Designing a nanobody against a DUF982 protein

A lone tyrosine is the only aromatic residue in a largely helical site on the target, a DUF982 domain-containing protein from the Rhizobium/Agrobacterium group. The binder is a 123-residue nanobody, with three variable loops (CDR1 to CDR3) on a supporting framework. All structures and binding effects here are computed rather than measured, and may be mistaken.

Target sequence: MEEKMHDRRITPSVPWRTPVYVRIGHGASEAINDAHEALHYLNVRWPTERGKKYTLACVTCANAVERRESAEVAREAFIAAAIEALILA

Starting nanobody: EVQLLESGGGEVQPGGSLRLSCAASGFTFSKSVMSWYRQAPGKQREWVSTITDDGGTGYAESVKGRFTISRDNAKNTLYLQMSSLRAEDTAVYYCAKPQFRGGRYLGGSYQYWGQGTLVTVKP

Computed backbone of the complex, before any changes:
């Protein structure tokens, strides 16, 4: 059994209580488990047409990764962006 | 050249209110996302609030319900209305403009920053 101090070295340190599932096109849905994965998805995988919620999610997720904000605030912002982009599964 | 100049800081009693302003130039303000950050002595800089160009807002949990971000695109000015101020709100407050390259957000280290305005909430 791993000690609690062991878990604190994982960055981003706090997984979301519930994953957010996204799907691009006809592929399988993907589970996004924390702000670090979300930021990667926003920067690398996001659809070409990017609305205003996309920008807010980028800033908010980056702040959660940099530990300047709570992980759940980033989750809410990511969901809003996914709805805007029509990729929320 | 992007320039951001904060003002409106000062001393205030607990429970008091202040409004911060950030005068922006060197970019199309009306089409930009804008943010407030703060840095208390001995702490890392933390995010406070962000507003999109269409008025969507996000707040740090610690300020939600007490602070209101707003913008006036005709005046190229960003605002932060602070209410119910507490000692832990004492900090230098910074206006920030996020930076994107090729549609990719570059992260907090690459934002444009103002010089900051000090808010002191007396004990």

Residues are numbered sequentially along each chain, not by an antibody scheme.

Mutant 1. T52W replaces a CDR2 threonine that rests against target K52. Would this mutant be preferred over the starting design for engaging the target? Prediction: no, the starting design binds better. No reliable pose emerges, so crowding by the large tryptophan is only a possible explanation.

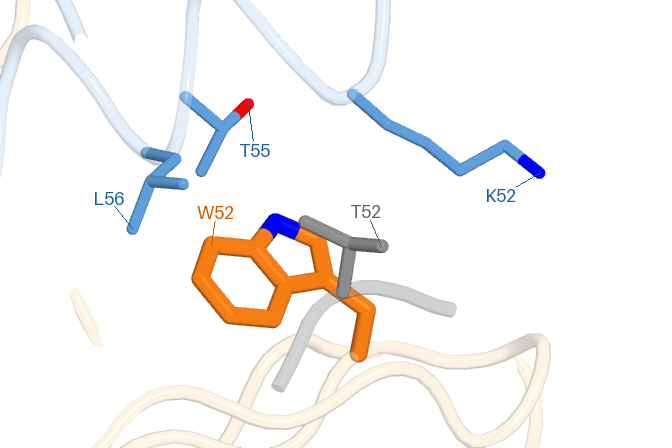
T52W near target K52, T55 and L56, with the old side chain gray, the new one orange and target residues blue. Throughout, dashed lines are the polar contacts of just the one model drawn; the text counts only contacts that most of the models share.

Mutant 2. In CDR3, Y105 lies against target C58, V59 and A62, and its backbone hydrogen-bonds to target N43. Would Y105S bind more weakly than the starting design, or more strongly? Prediction: more weakly, most likely. The pose is uncertain, but serine is probably too small and polar to cover this nonpolar patch.

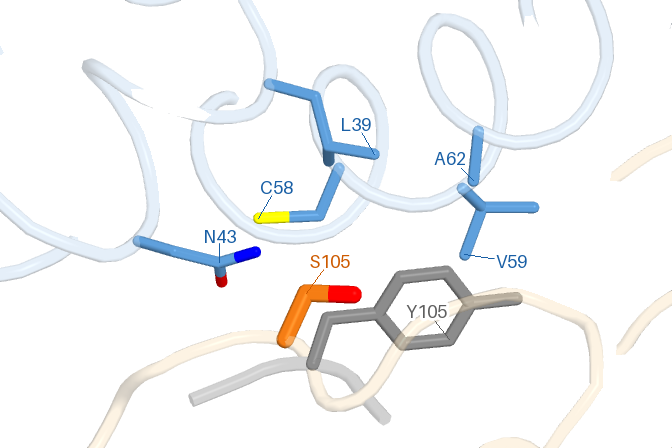
Y105S laid onto the earlier pose, with target L39, N43, C58, V59 and A62.

Mutant 3. G56V adds a side chain to a CDR2 glycine that has no steady target contact. Does it retain less affinity than the starting design? Prediction: no, it holds far more, and the change is kept. The valine meets target K52, which binder T52 leaves, and framework W47 gains a backbone-to-backbone hydrogen bond with target R68. Valine plausibly suits the hydrocarbon stem of the lysine.

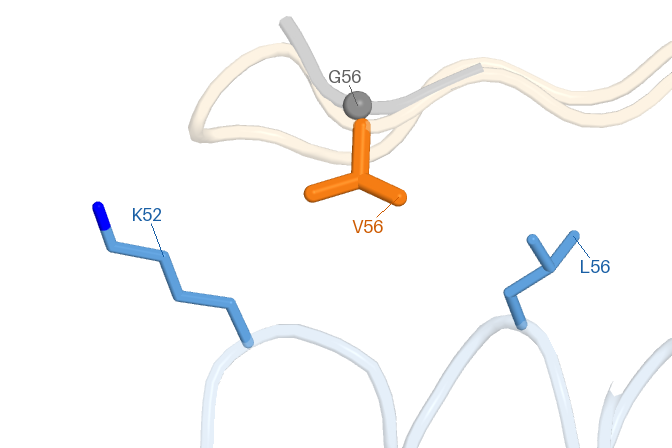
G56V with target K52 and L56, the old binder laid onto the new pose.

Mutant 4. Assume T50F is introduced in CDR2, where the threonine touches target L56. Does binding drop? Prediction: yes, sharply. The binder cannot be placed with confidence; perhaps the space against the helix is too shallow for a ring.

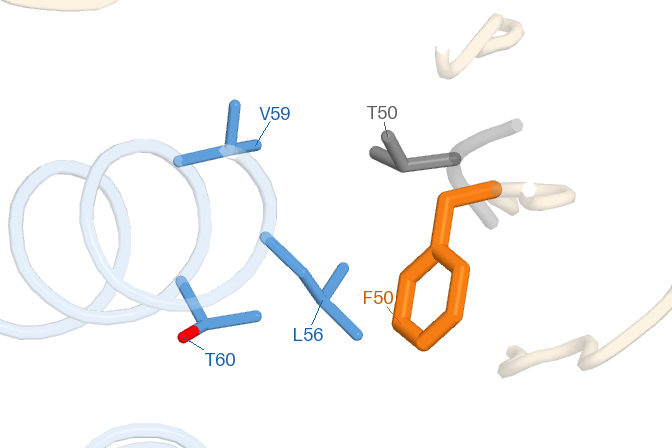
T50F beside target L56, V59 and T60.

Mutant 5. The ring of F100 in CDR3 leans on target T55. If we swap in F100Q, does the binder hold on any differently? Prediction: yes, its hold weakens. Glutamine finds no lasting partner, binder Y105 leaves target A62, and binder G108 loses its hydrogen bond to target E66. The ring may help position the rest of the loop.

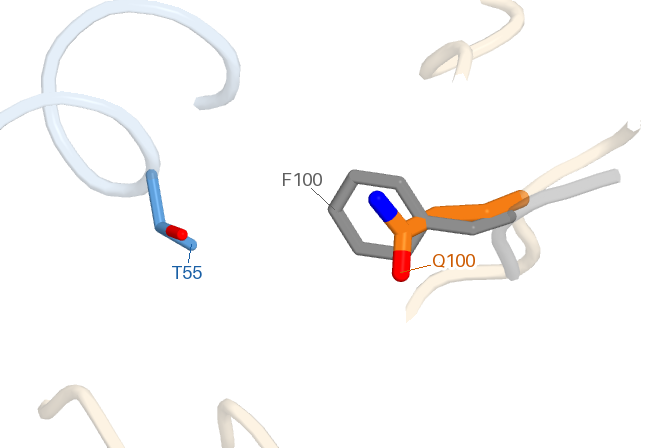
F100Q beside target T55.

Mutant 6. V56G removes the valine on target K52, while Y105F takes the hydroxyl off the ring covering target C58, V59 and A62. Would this pair be preferred over the best design so far? Prediction: no, it binds less well. Phenylalanine covers the same patch but lacks the backbone bond to target N43, and glycine only grazes target K52 and L56. Mutant 3 makes the missing valine a suspect, though the two effects are not separated.

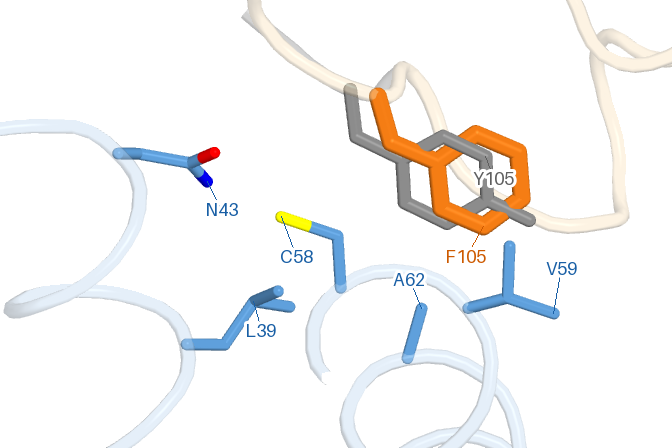
Y105F with target L39, N43, C58, V59 and A62.

Mutant 7. With V56 in place, binder T52 only brushes target K52 and L56. Would T52W now weaken binding or strengthen it? Prediction: weaken it greatly, most likely. Again there is no dependable pose. Light contact apparently need not mean room for tryptophan.

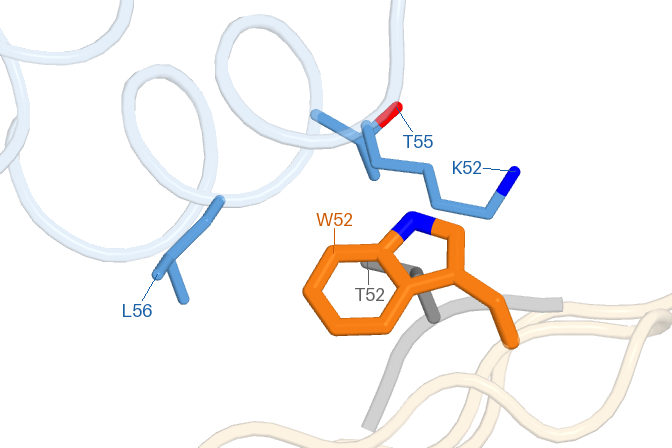
T52W beside target K52, T55 and L56.

Mutant 8. R104H replaces a CDR3 arginine lying against target N43. Does it retain less affinity than the best design so far? Prediction: no, about the same, and arginine stays. Histidine keeps the contact and hydrogen-bonds to that residue's backbone, while framework Q44 reaches target R67. These additions bring no evident gain.

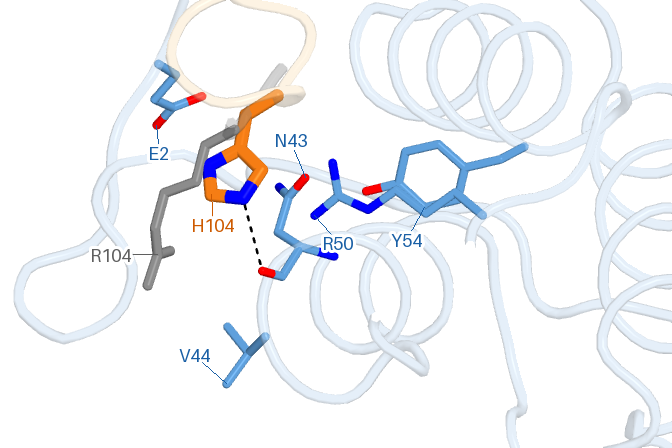
R104H with target E2, N43, V44, R50 and Y54.

Mutant 9. Assume G108P is introduced in CDR3, where the glycine backbone hydrogen-bonds to target E66. Does binding drop? Prediction: yes, it drops. Proline, which has no backbone NH to donate, touches target A62 instead, and the pose shifts. Framework Q44, R45 and W47 lose hydrogen bonds to target E66 or R68, and binder E46 approaches target E69, probably adding repulsion.

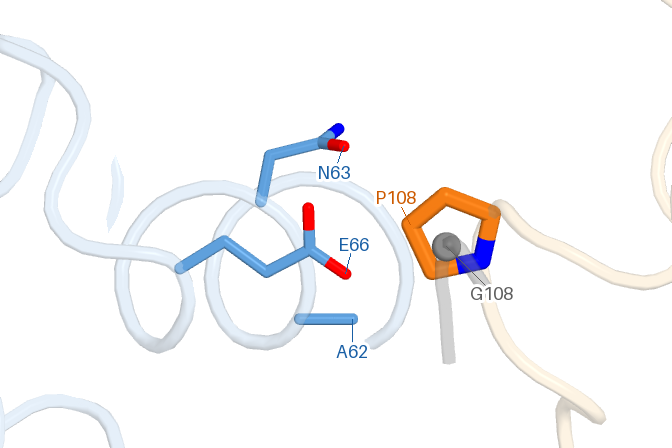
G108P beside target A62, N63 and E66.

Mutant 10. Next along CDR3, S109 has no consistent partner on the target. With S109E, does the binder hold on any differently? Prediction: not really, so serine stays. The glutamate only skims target E66, perhaps too loosely for their like charges to matter.

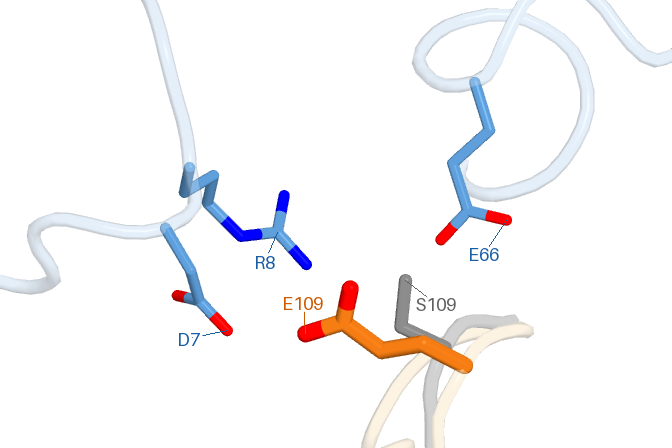
S109E with target D7, R8 and E66.

Mutant 11. G108S puts a small polar side chain on the glycine whose backbone bonds to target E66. Would it be preferred over the best design so far? Prediction: yes, it binds better, and G108S joins G56V. Serine preserves the backbone bond and adds side-chain hydrogen bonds to target E66 and R68, the likely source of the gain. Binder Q44 also settles against target R68, and binder T52 against target T55.

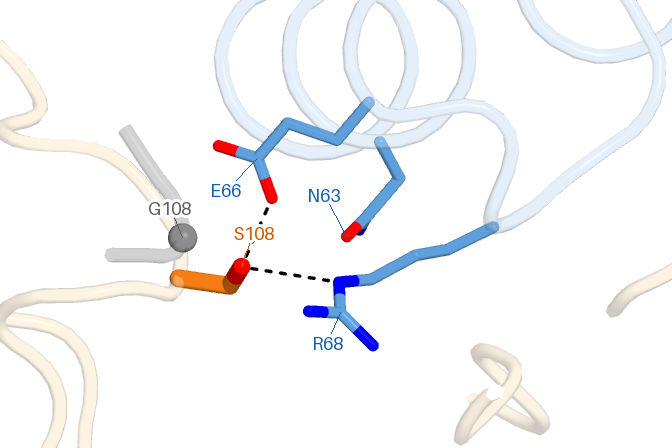
G108S beside target N63, E66 and R68.

Mutant 12. In CDR3, the G103 backbone hydrogen-bonds to target R50, and R104 touches target N43. Would G103Y with R104I bind more weakly or more strongly? Prediction: more strongly, most likely, and both changes are carried forward. The new ring lies against target R50 and Y54, the site's tyrosine, while isoleucine maintains the contact with target N43. Aromatic rings often pair well with arginine and tyrosine, but this mutant alone cannot assign the credit.

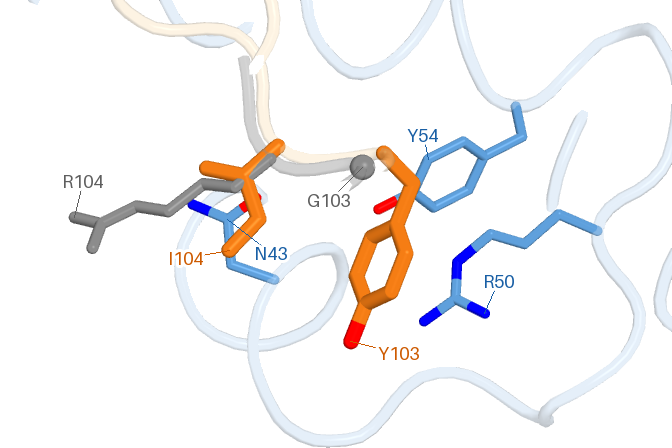
G103Y and R104I with target N43, R50 and Y54.

Mutant 13. Y103G removes the ring from target R50 and Y54, and S108P replaces the serine bonded to target E66 and R68. Does this mutant retain less affinity? Prediction: yes, far less. Glycine recovers its backbone bond to target R50, but proline meets target E66 without hydrogen bonding. As in mutant 9, framework Q44 and W47 lose bonds and binder E46 nears target E69, suggesting that proline contributes to the loss.

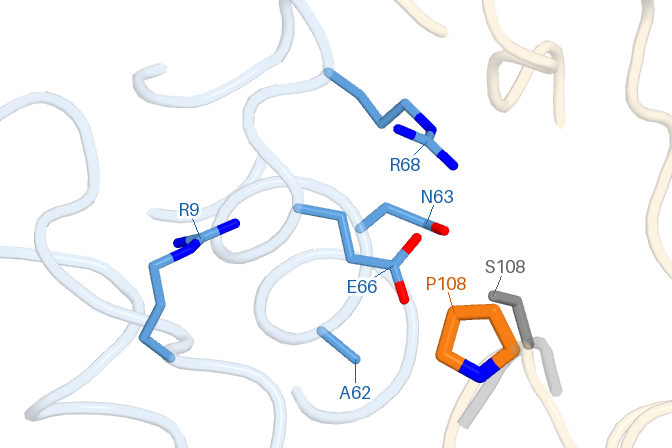
S108P with target R9, A62, N63, E66 and R68.

Mutant 14. Assume G58A and F100L are introduced together, at a CDR2 glycine grazing target L56 and the ring resting on target T55. Does binding drop? Prediction: yes, steeply. No trustworthy pose is available to explain it. Crowding by alanine, loss of the ring, or both could be responsible.

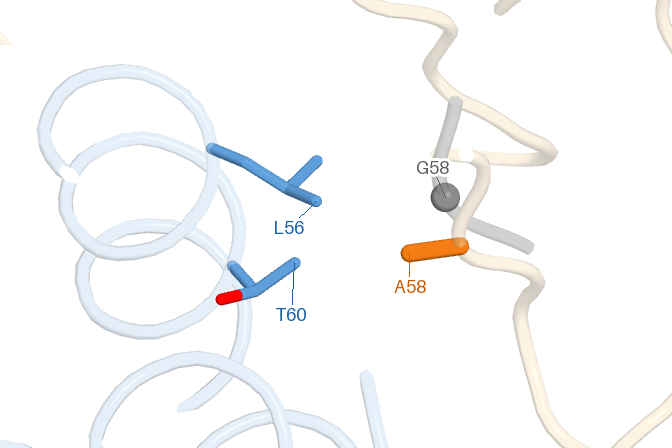
G58A beside target L56 and T60.

Mutant 15. Y103G alone takes the ring off target R50 and Y54, leaving binder I104 in place. Does the binder hold on any differently? Prediction: yes, it holds less well. Glycine hardly reaches either residue, although binder V33 gains contact with target T55. This isolates the tyrosine and suggests that its packing matters.

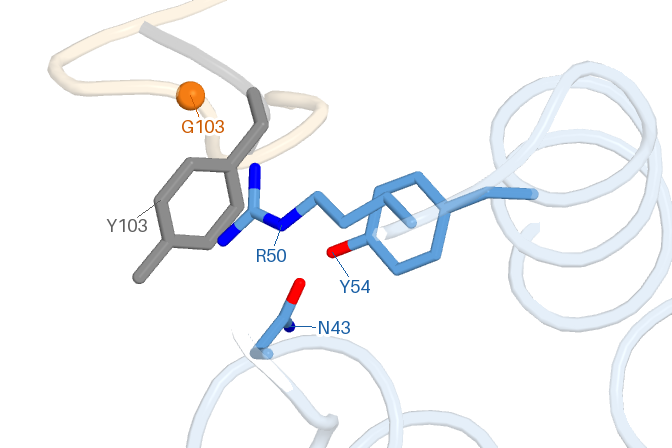
Y103G with target N43, R50 and Y54.

Mutant 16. V56G and Y103G remove the valine now touching target K52 and L56 and the ring on target R50 and Y54. Would this mutant be preferred? Prediction: no, the best design so far binds far better. Both glycines make only faint contact, and framework W47 leaves target V73. New contacts from binder V33 and T52 apparently cannot make up for two missing side chains.

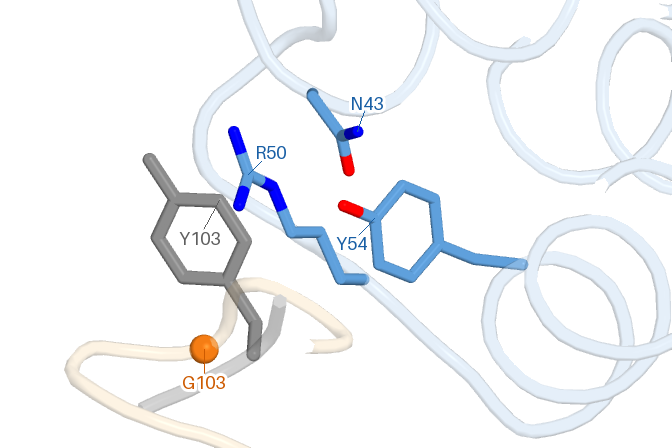
Y103G in the double mutant, with target N43, R50 and Y54.

Mutant 17. G58L enlarges the CDR2 glycine that just reaches target L56. Would it bind more weakly or more strongly? Prediction: much more weakly, most likely. Leucine contacts target L56 and T60, and binder D53 forms a salt bridge with target K52. However, binder T52 trades target T55 for L56, and framework E61 loses its backbone bond to target E69. The contacts alone do not explain so large a loss; the added bulk may strain the fit.

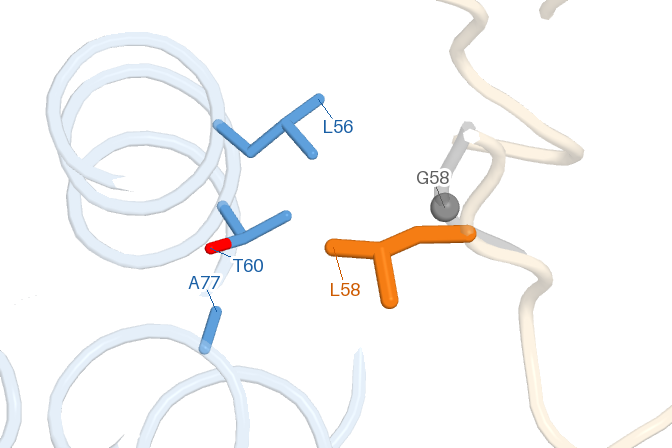
G58L beside target L56, T60 and A77.

Mutant 18. S108G restores glycine where serine hydrogen-bonds to target E66 and R68. Does it retain less affinity than the best design so far? Prediction: yes, much less. Only the backbone bond to target E66 survives at this position, and binder D54 loses touch with target K52. This supports a role for the serine hydroxyl.

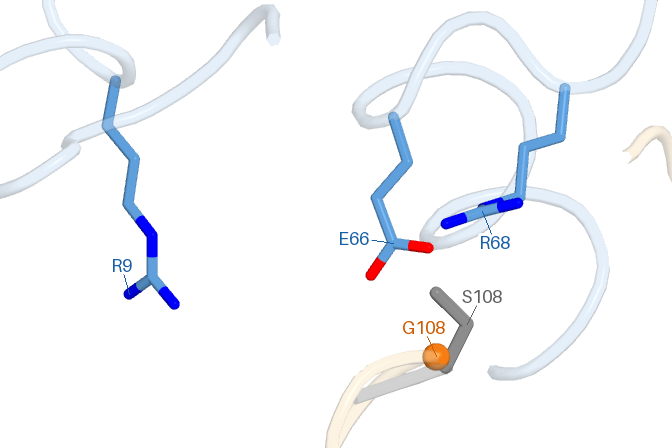
S108G with target R9, E66 and R68.

Mutant 19. Assume V33Q is introduced in CDR1, where valine lightly touches target T55. Does binding drop? Prediction: yes, by a wide margin. The pose is unresolved, but a longer, polar side chain may fit poorly against this helix.

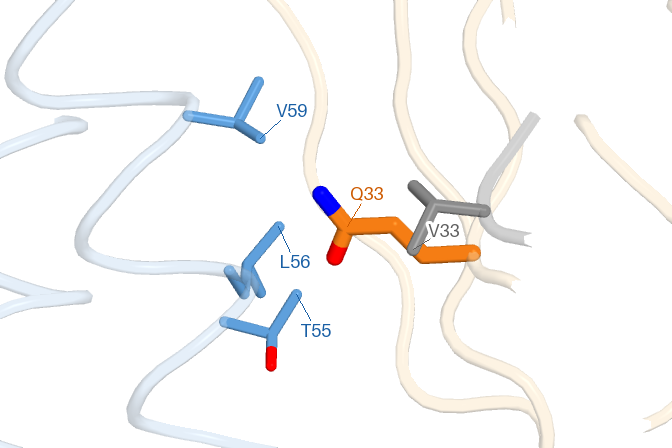
V33Q beside target T55, L56 and V59.

The best design overall is mutant 12, which carries G56V, G103Y, R104I and G108S. Its interface is modelled with confidence, and it is predicted to bind far better than the starting nanobody.

Final sequence: EVQLLESGGGEVQPGGSLRLSCAASGFTFSKSVMSWYRQAPGKQREWVSTITDDGVTGYAESVKGRFTISRDNAKNTLYLQMSSLRAEDTAVYYCAKPQFRGYIYLGSSYQYWGQGTLVTVKP

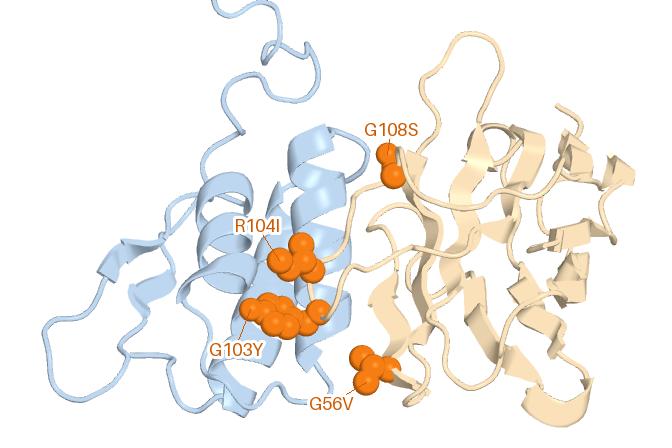
The final complex, with the target pale blue, the binder pale orange and the side chains that differ from the start as orange spheres.

What does this target want from a binder? The predictions favor nonpolar and aromatic cover along its helical face: V56 on target K52 and L56, F100 on target T55, Y103 on target R50 and Y54, and Y105 on target C58, V59 and A62. At position 108 they favor serine, whose hydroxyl reaches target E66 and R68. The unchanged framework also takes part, with Y37 and W47 around target N63, R45 and W47 bonding to target R68, and K64 forming a salt bridge with target E76.

Binder positions 104 and 109 appear more tolerant of the few changes tried. The predictions argue against large rings at 50 and 52, leucine at 58, glutamine at 33 or 100, serine at 105 and proline at 108. They favor keeping V33, T50, T52 and G58 compact, even where a light contact seems to leave room for more.